The target was the phage gp6-like head-tail connector protein: MAVLTLEETKQYLRVDSSDEDGFISGLIETGERLCADVARMELSELEAHLPMVRIAVLYAAAYLYEHREQADHGELVQTLRSLLFGIRKEVF

The starting binder was a nanobody (VHH), numbered sequentially along its chain: QVQLQESGGGLVQPGGSLRLSCAASGFPISDAVMSWVRQAPGEGREWVSSIDHLDDDIYYADSVKGRFTIARDNVKNTLYLLMDSLKSDDTAVYYCARISFDRGIGGKIYWGQGTQVTVSS

In silico complex, binder last:
């Protein structure tokens, strides 16, 4: 089950058109993978922390939406680490 | 010209309470996801609580559920964190954050300067 719907994500991005639906759906999936990697969890385990995970995935999708031509993912990963730090403690 | 200014931190005994404030300017806090994030000495930043502007949903980290309350006053443009039943583990610098998702900005967090909370027995 997706952490975010396409419709929700478009509302936050303020995108009204359906022209980029496939692209945005891919960004959500990429964001989910990055968040899972940062938290050292499977995607199904992230659902236990859904409110914070939603914010983190949304941040990642929005970041990638605007930085699709740039390779500076280090800043993104550092931000995701900050957002997900609290749930990562359970994996220790 | 987004500015966030936290206040209300201090030294408190375990079991005590504090109210943190975050005065926001340059944007209406009703139009953004507003969050509290804390950083304990020698650790990374830890998300504490958020209030989502689209559906007014409120979220808490498991470590603070039932003890902390996030609130906003849209008239004063101020975000609050009401902290009860404080523990030594709550000792940290607390930051107010605005998380932006708008296209054109592209995922950005605006941070305040932080306010120190120290819980000491």
């Amino acid at each position: 089950m997706a952490v975010l719907t396409l419709e929700e994500t478009k509302q936050y991005l303020r995108v009204d058109s359906s022209d980029e639906d496939g692209f945005i759906s891919g960004l959500i999936e990429t964001g989910e993978r990055l968040c899972a990697d940062v938290a050292r969890m499977e995607l199904s385990e992230l659902e236990a922390h859904l409110p914070m995970v939603r914010i983190a995935v949304l941040y990642a999708a929005a970041y990638l939406y605007e930085h699709r031509e740039q390779a500076d993912h280090g800043e993104l990963v550092q931000t995701l680490r900050s957002l997900l730090f609290g749930i990562r403690k359970e994996v220790f | 010209q987004v500015q966030l200014q936290e206040s209300g931190g201090g030294l408190v005994q375990p079991g005590g309470s504090l109210r943190l404030s975050c005065a926001a300017s340059g944007f209406p806090i009703s139009d953004a996801v507003m969050s509290w994030v804390r950083q304990a000495p020698g650790e990374g930043r830890e998300w504490v609580s958020s209030i989502d502007h689209l559906d007014d949903d409120i979220y808490y980290a498991d470590s603070v559920k039932g003890r902390f309350t996030i609130a906003r006053d849209n008239v004063k443009n101020t975000l609050y964190l009401l902290m009860d039943s404080l523990k030594s583990d709550d000792t940290a610098v607390y930051y107010c954050a605005r998380i932006s998702f708008d296209r054109g900005i592209g995922g950005k967090i605006y941070w305040g300067q932080g306010t120190q909370v120290t819980v000491s027995s």

The structures and binding effects described here, however plausible, were computed rather than measured.

## Mutant 1: Y59R

The binder's Y59, in CDR2, rested against target P51. With Y59R, predicted affinity held about steady, so the starting design was retained. Arginine still reached P51, and binder W47 gained a contact with target I55, but the new positive charge lay near target R54. Any gain in packing may have been offset by repulsion.

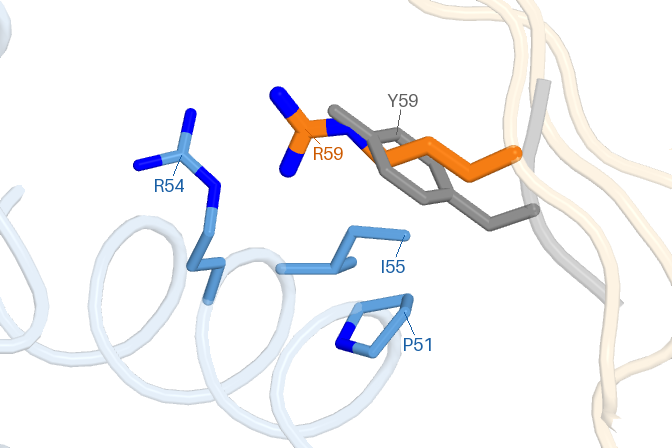
Y59R beside target P51, R54 and I55, with the old side chain gray, the new one orange and target residues blue. Each close-up shows one of several predicted models, with close polar atoms joined by dashes; a bond that most other predictions lack is treated as absent in the text.

## Mutant 2: D56G/D102S

Binder D56 in CDR2 had no stable contact with the target, while D102 in CDR3 formed a salt bridge with target R14. Introducing D56G/D102S left predicted binding essentially intact, and the pair was not adopted. Serine lay against R14 without pairing charges, which suggested that the salt bridge had contributed little overall.

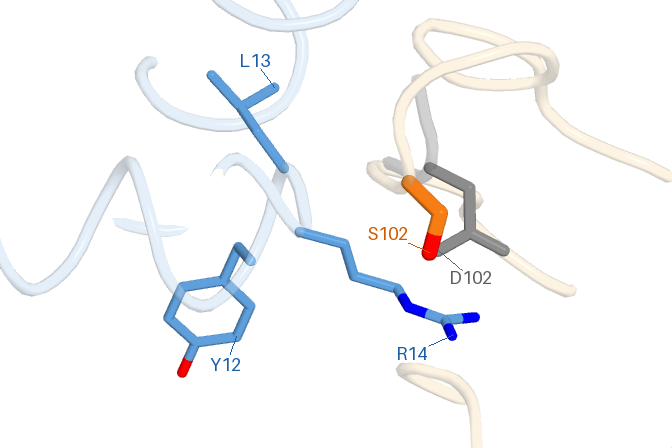
D102S with target Y12, L13 and R14.

## Mutant 3: F101I/K108E

In the binder's CDR3, F101 sat among target Y12, L58, Y59 and A62, whereas K108 only grazed target Y59. Swapping in F101I/K108E gave a weaker predicted binder, which was set aside. The mutant could not be placed reliably, so its contacts were unknown. Losing a broad aromatic ring was a plausible cause, but the charge reversal could also have mattered.

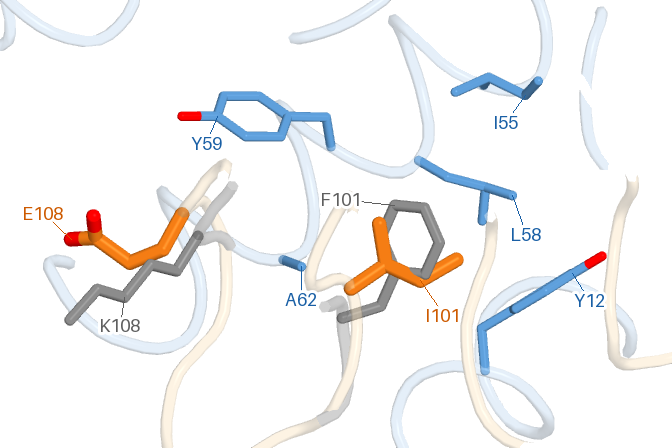
F101I/K108E with target Y12, I55, L58, Y59 and A62.

## Mutant 4: P28T/D102Y/G107P

Binder P28 in CDR1 had no regular partner on the target. In CDR3, D102 paired with target R14, and the backbone of G107 hydrogen-bonded to target Y59. When the binder carried P28T/D102Y/G107P, its predicted affinity rose, and this became the best design so far.

Y102 both lay against R14 and hydrogen-bonded to it. P107 traded the backbone bond for packing on the target's helical Y59, A62 and Y63, while binder I109 lost touch with target T79. Proline may have added nonpolar contact and stiffened the loop, although no single mutation could be credited.

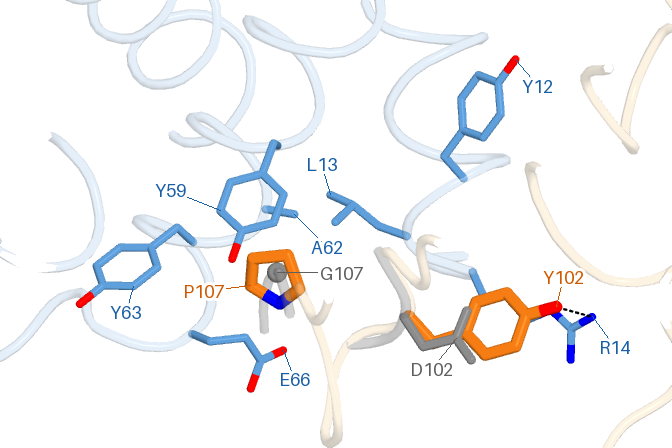
G107P and D102Y with target R14, Y59, A62, Y63 and neighbours.

## Mutant 5: I29V/R103K

Binder I29 in CDR1 made no lasting target contact. R103 in CDR3 leaned on target Y65 and shared a backbone-to-backbone hydrogen bond with target L13. Introducing I29V/R103K raised predicted binding, and both mutations were carried forward. Lysine preserved those contacts and also reached target V15. Its slimmer tip may have fitted better than arginine's flat guanidinium group, though an indirect effect of V29 remained possible.

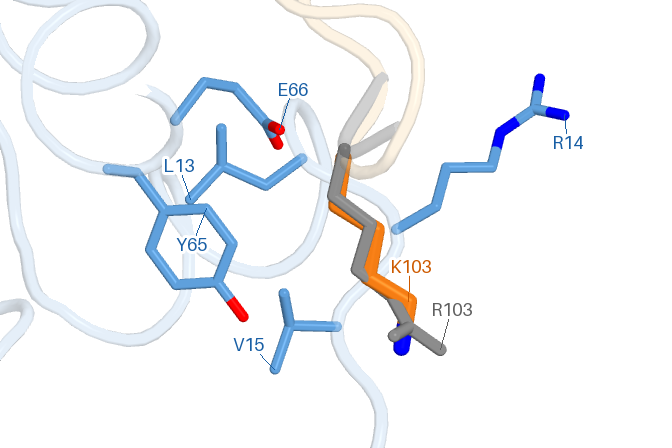
R103K with target L13, R14, V15, Y65 and E66.

## Mutant 6: K103R/P107G

The side chain of binder K103 touched target V15 and Y65, and P107 covered target Y59, A62 and Y63. With K103R/P107G restoring the original residues, the binder ended up weaker in the prediction, so K103 and P107 stayed.

Arginine missed V15, and glycine offered only its backbone bond to target Y59. Binder D55 was no longer near the like-charged target E8, but this evidently did not compensate. The reversal supported a role for at least one of K103 and P107.

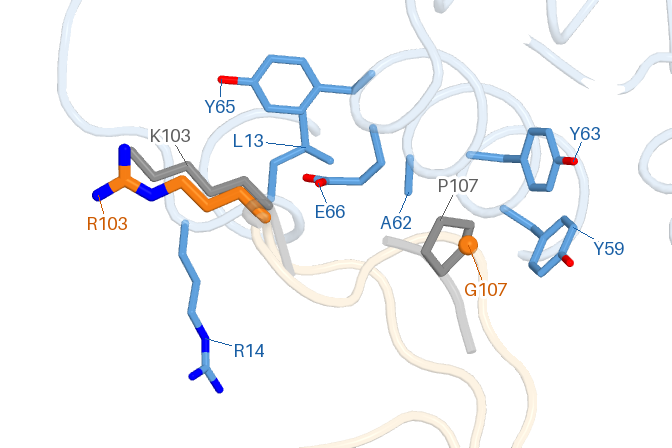
K103R/P107G with target L13, Y59, A62, Y63, Y65 and neighbours.

## Mutant 7: D55T

Binder D55 in CDR2 had mixed surroundings, forming a salt bridge with target R54 while lying close to the negative target E8. With D55T in place, computed affinity rose, making this the best design so far. Threonine only brushed target Y12 and R54. Removing the repulsion, and perhaps the cost of stripping water from a charge, apparently outweighed the lost salt bridge.

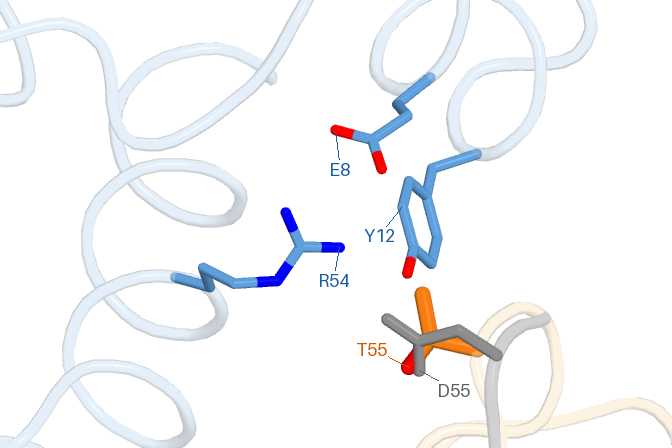
D55T with target E8, Y12 and R54.

## Mutant 8: D52M/G104K

Binder D52 in CDR2 touched and hydrogen-bonded to target Y12, and the backbone of G104 in CDR3 bonded to target E66. Introducing D52M/G104K lowered predicted binding sharply, and the pair was dropped.

Methionine contacted target Y12 and I55 without a hydrogen bond, and lysine hardly reached E66 despite its opposite charge. Binder V33 also lost its contact with target I55, and Y102 its bond to target R14. The missing hydrogen bonds probably mattered, but the blame could not be divided between the mutations.

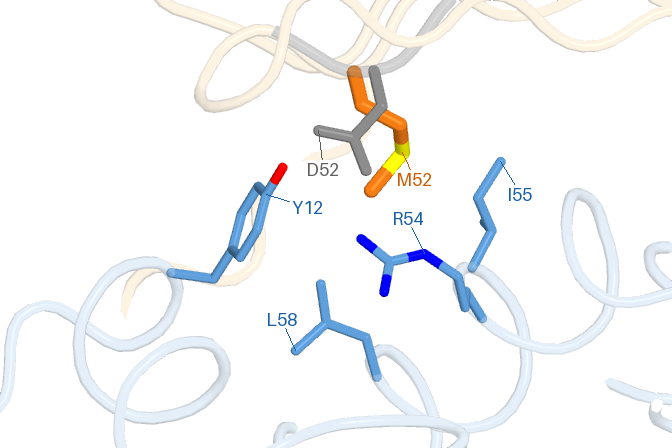
D52M with target Y12, R54, I55 and L58.

## Mutant 9: L54V/D57R/F101W

In the binder's CDR2, L54 lay on target Q11 and Y12, and D57 had no consistent partner. F101 occupied the pocket formed by target Y12, L58, Y59 and A62. Swapping in L54V/D57R/F101W produced a far weaker predicted binder, and none of the mutations was kept.

Valine retained leucine's contacts, but R57 approached the positive target R54, and tryptophan lost target Y59. Binder V33, W47 and Y59 lost contact with target I55, L83 and M52 respectively, although binder I105 gained a backbone bond to target H67. An oversized ring, charge repulsion or both may have shifted the binder.

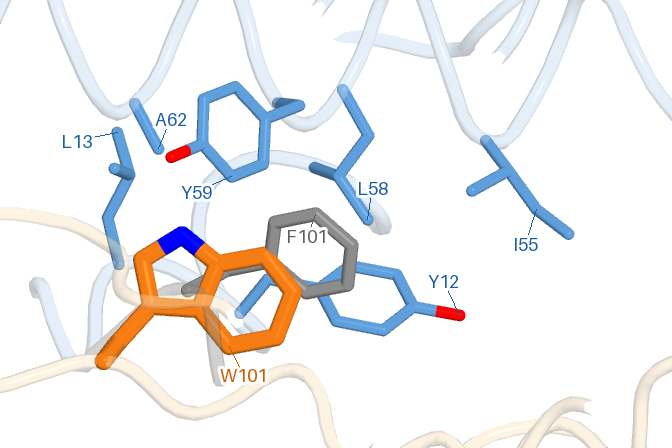
F101W with target Y12, L13, I55, L58, Y59 and A62.

## Mutant 10: D52N/D57I

Binder D52 hydrogen-bonded to target Y12, while D57 had no firm contact. When the binder carried D52N/D57I, its modelled affinity fell, so both aspartates remained. Asparagine kept the interactions with Y12 and isoleucine added packing on target P51, so the contacts did not explain the decline.

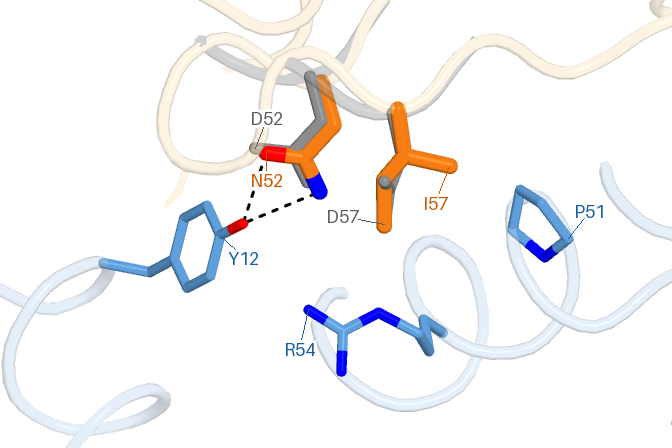
D52N/D57I with target Y12, P51 and R54.

## Mutant 11: G106L

Binder G106 in CDR3 only skimmed target A62 and E66. Introducing G106L greatly lowered predicted binding, and glycine was retained. Leucine reached target Y63 and H67, and binder P107 gained a backbone bond to target Y59. These gains did not account for the loss, but the loop may have depended on glycine's small size or backbone freedom.

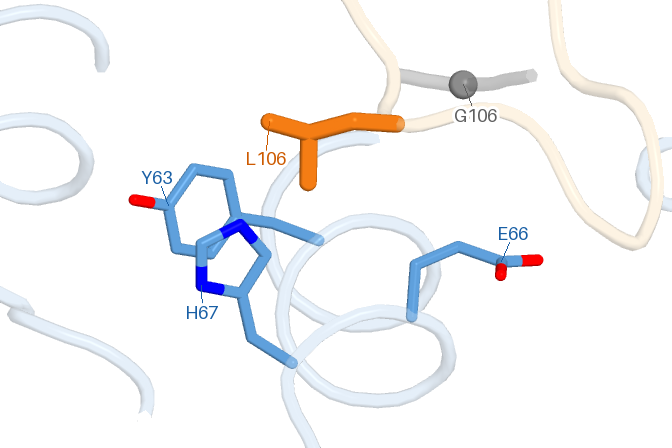
G106L with target Y63, E66 and H67.

## Mutant 12: G104S

Binder G104 held target E66 through a backbone hydrogen bond. Swapping in G104S left a weaker binder by prediction, and it was discarded. Serine lost the bond and scarcely met E66, as lysine had in mutant 8. Even a small side chain seemed to disturb the backbone geometry that the bond required.

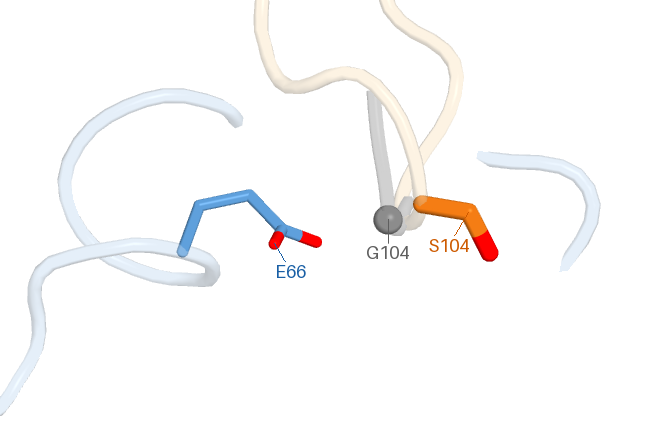
G104S with target E66.

## Mutant 13: Y102E/K103R

Binder Y102 lay along target R14 and hydrogen-bonded to it, while K103 engaged target L13, V15 and Y65. With Y102E/K103R, predicted affinity fell steeply, and the best design so far stood.

Glutamate did not pair with R14 and merely grazed target E66. Arginine exchanged lysine's contacts for a bond to the R14 backbone and a salt bridge with E66. Binder P107 and I109 gained interactions, but binder E46 lost target F85, and F101 lost target Y59. The rearranged loop probably fitted less well despite its new salt bridge.

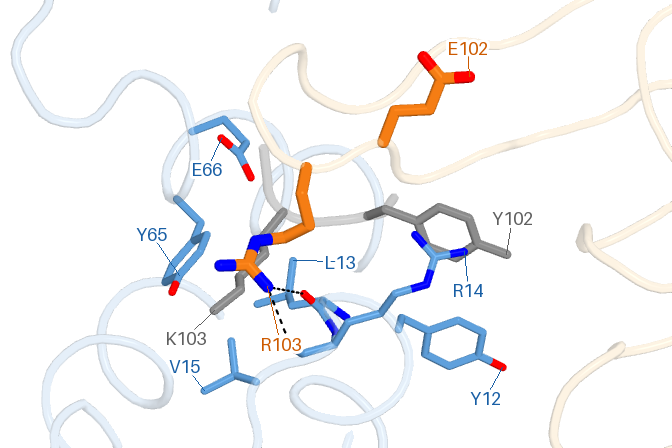
Y102E/K103R with target L13, R14, V15, Y65 and E66.

## Mutant 14: V33L

Binder V33 in CDR1 rested on target I55. Introducing V33L left computed binding about the same, and valine stayed. Leucine made the same contact, suggesting that either aliphatic side chain could cover this nonpolar spot.

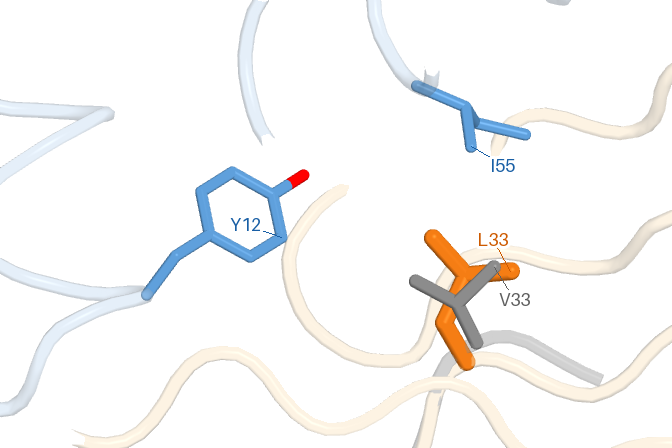
V33L with target Y12 and I55.

## Mutant 15: F101Y

The ring of binder F101 nestled among target Y12, L58, Y59 and A62. With F101Y swapped in, adding just a hydroxyl, the binder was predicted to be far weaker, and phenylalanine was kept.

Tyrosine hydrogen-bonded to target E66 and touched target L13, but gave up L58 and Y59. Binder K103 gained a bond to the target R14 backbone, while D52 lost target Y12 and L54 lost target Q11. The hydroxyl's need for a polar partner may have drawn the ring out of position and unsettled CDR2.

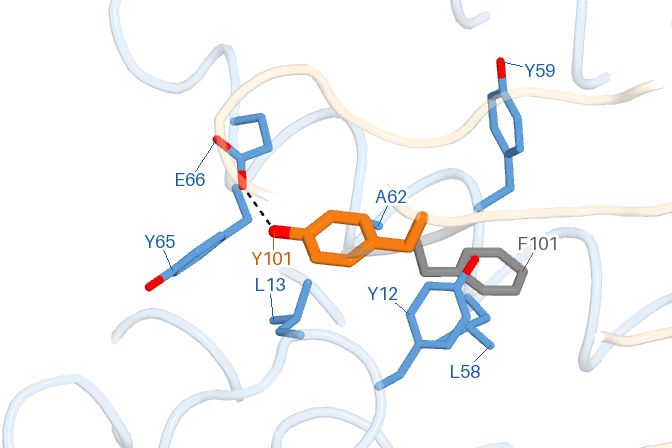
F101Y with target Y12, L13, L58, Y59, A62 and E66.

## Mutant 16: Y102G/K103R/P107G

The side chain of binder Y102 contacted target R14, that of K103 met target V15 and Y65, and that of P107 lay on target Y59, A62 and Y63. When the binder carried Y102G/K103R/P107G, its expected affinity dropped greatly, and the set was rejected.

Backbone bonds joined R103 to target L13 and G107 to target A62, but firm packing vanished at all three positions. Binder Y59 also moved from target M52 to I55. The lost packing and a floppier loop were likely causes.

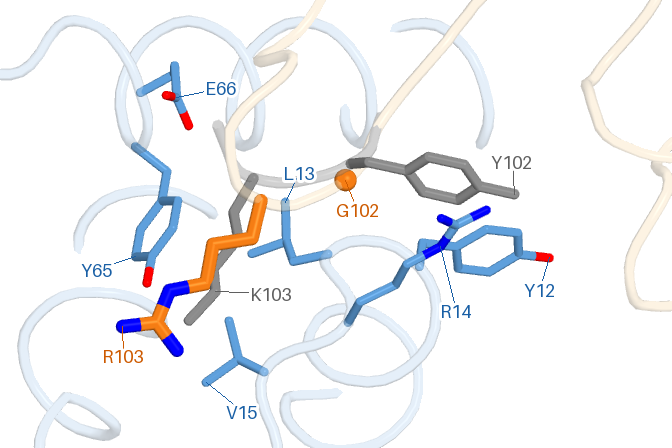
Y102G and K103R with target Y12, L13, R14, V15, Y65 and E66.

## Mutant 17: H53Y

Binder H53 in CDR2 leaned against target Y12. Introducing H53Y made little difference to predicted binding, so histidine remained. Tyrosine touched the same residue, and either ring appeared adequate there.

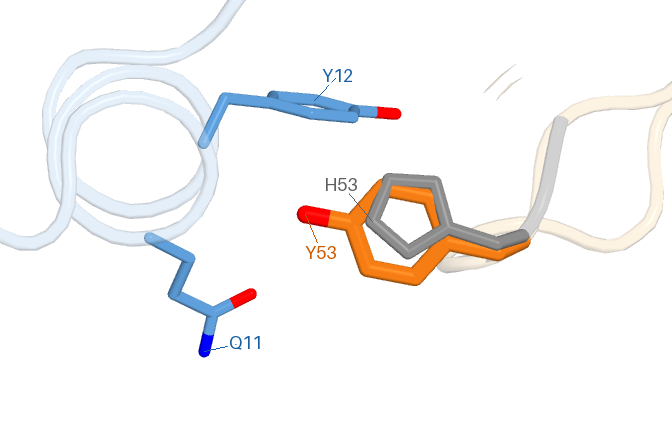
H53Y with target Q11 and Y12.

## Mutant 18: G106D

Binder G106 made only glancing contact with target A62 and E66. Swapping in G106D yielded a much weaker modelled binder, which was not carried forward.

Aspartate hydrogen-bonded to target H67, and binder P107 and I109 gained contacts, but binder W47 lost target L83 and binder Y59 lost target M52. Since nonpolar leucine had also fared badly, losing glycine was a likelier explanation than charge alone.

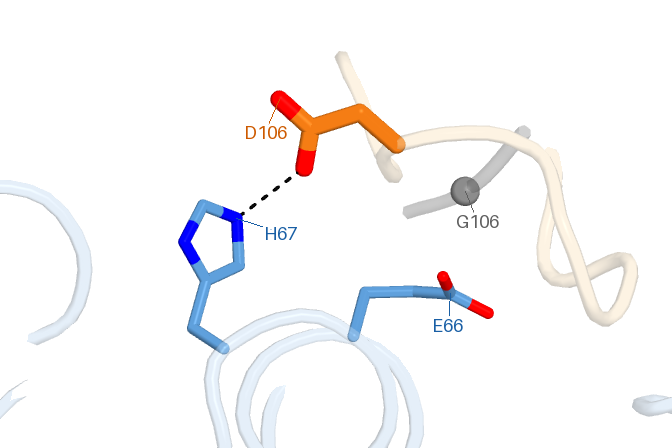
G106D with target E66 and H67.

## Mutant 19: L54N/Y102E

Binder L54 covered target Q11 and Y12, and Y102 held target R14. With L54N/Y102E, predicted affinity fell, and neither mutation was kept.

Asparagine hydrogen-bonded to Y12 but lost Q11, and glutamate again left R14. Binder D52 gained a salt bridge with target R54, K103 exchanged target L13 and Y65 for the R14 backbone, and F101 lost target Y59. The resemblance to mutant 13 suggested that E102 displaced CDR3, though Y102E was never tested alone.

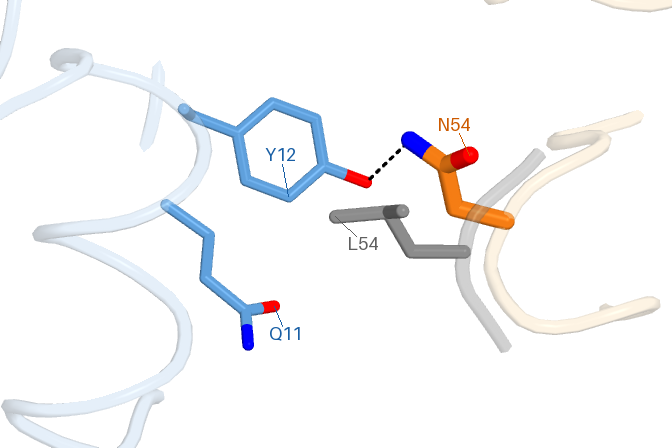
L54N with target Q11 and Y12.

## The resulting design

The best design overall was mutant 7, which carried P28T/I29V/D55T/D102Y/R103K/G107P. It was predicted to bind far better than the starting nanobody, with moderate confidence in the modelled interface.

Its sequence was: QVQLQESGGGLVQPGGSLRLSCAASGFTVSDAVMSWVRQAPGEGREWVSSIDHLTDDIYYADSVKGRFTIARDNVKNTLYLLMDSLKSDDTAVYYCARISFYKGIGPKIYWGQGTQVTVSS

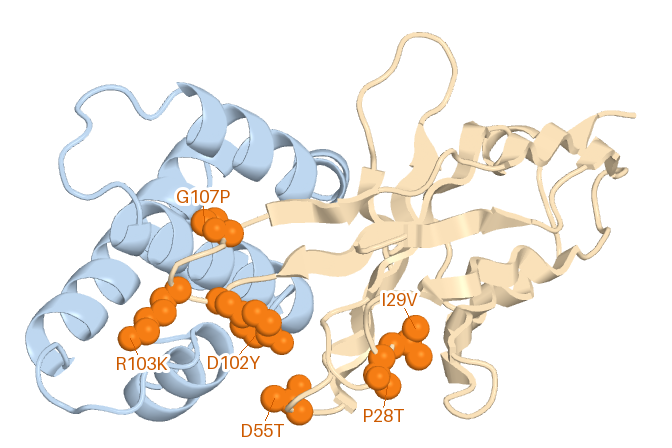
The whole final complex, with the target pale blue, the binder pale orange and side chains that differ from the start as orange spheres.

## What the predictions favored

The binder's CDR3 carried much of the interface. The predictions favored phenylalanine at 101, against target Y12, L58, Y59 and A62. Tyrosine alone was costly there, as were combinations containing isoleucine or tryptophan. They also favored tyrosine at 102 on target R14, lysine at 103 along target L13, V15 and Y65, and proline at 107 on target Y59, A62 and Y63, although these were only tested alongside other mutations. Glycine was preferred to every replacement tried at 104, whose backbone bonded to target E66, and at 106.

In CDR2, the favored design surrounded target Y12 with a hydrogen-bonding aspartate at 52, a ring at 53 and a nonpolar leucine at 54. Neutral threonine at 55, replacing a charge near target E8 and R54, was the only predicted gain traced to a single mutation. Binder position 33 accepted valine or leucine against target I55. Framework residues E46, W47 and D62, and I99 and I109 in CDR3, also touched the target but were never varied.

The predictions argued against adding side chains to binder G104 or G106, altering the F101 ring, or stripping CDR3 of its packing, and no design that placed arginine near target R54 improved. A new hydrogen bond or salt bridge was no guarantee of better predicted binding, particularly when existing packing was lost with it.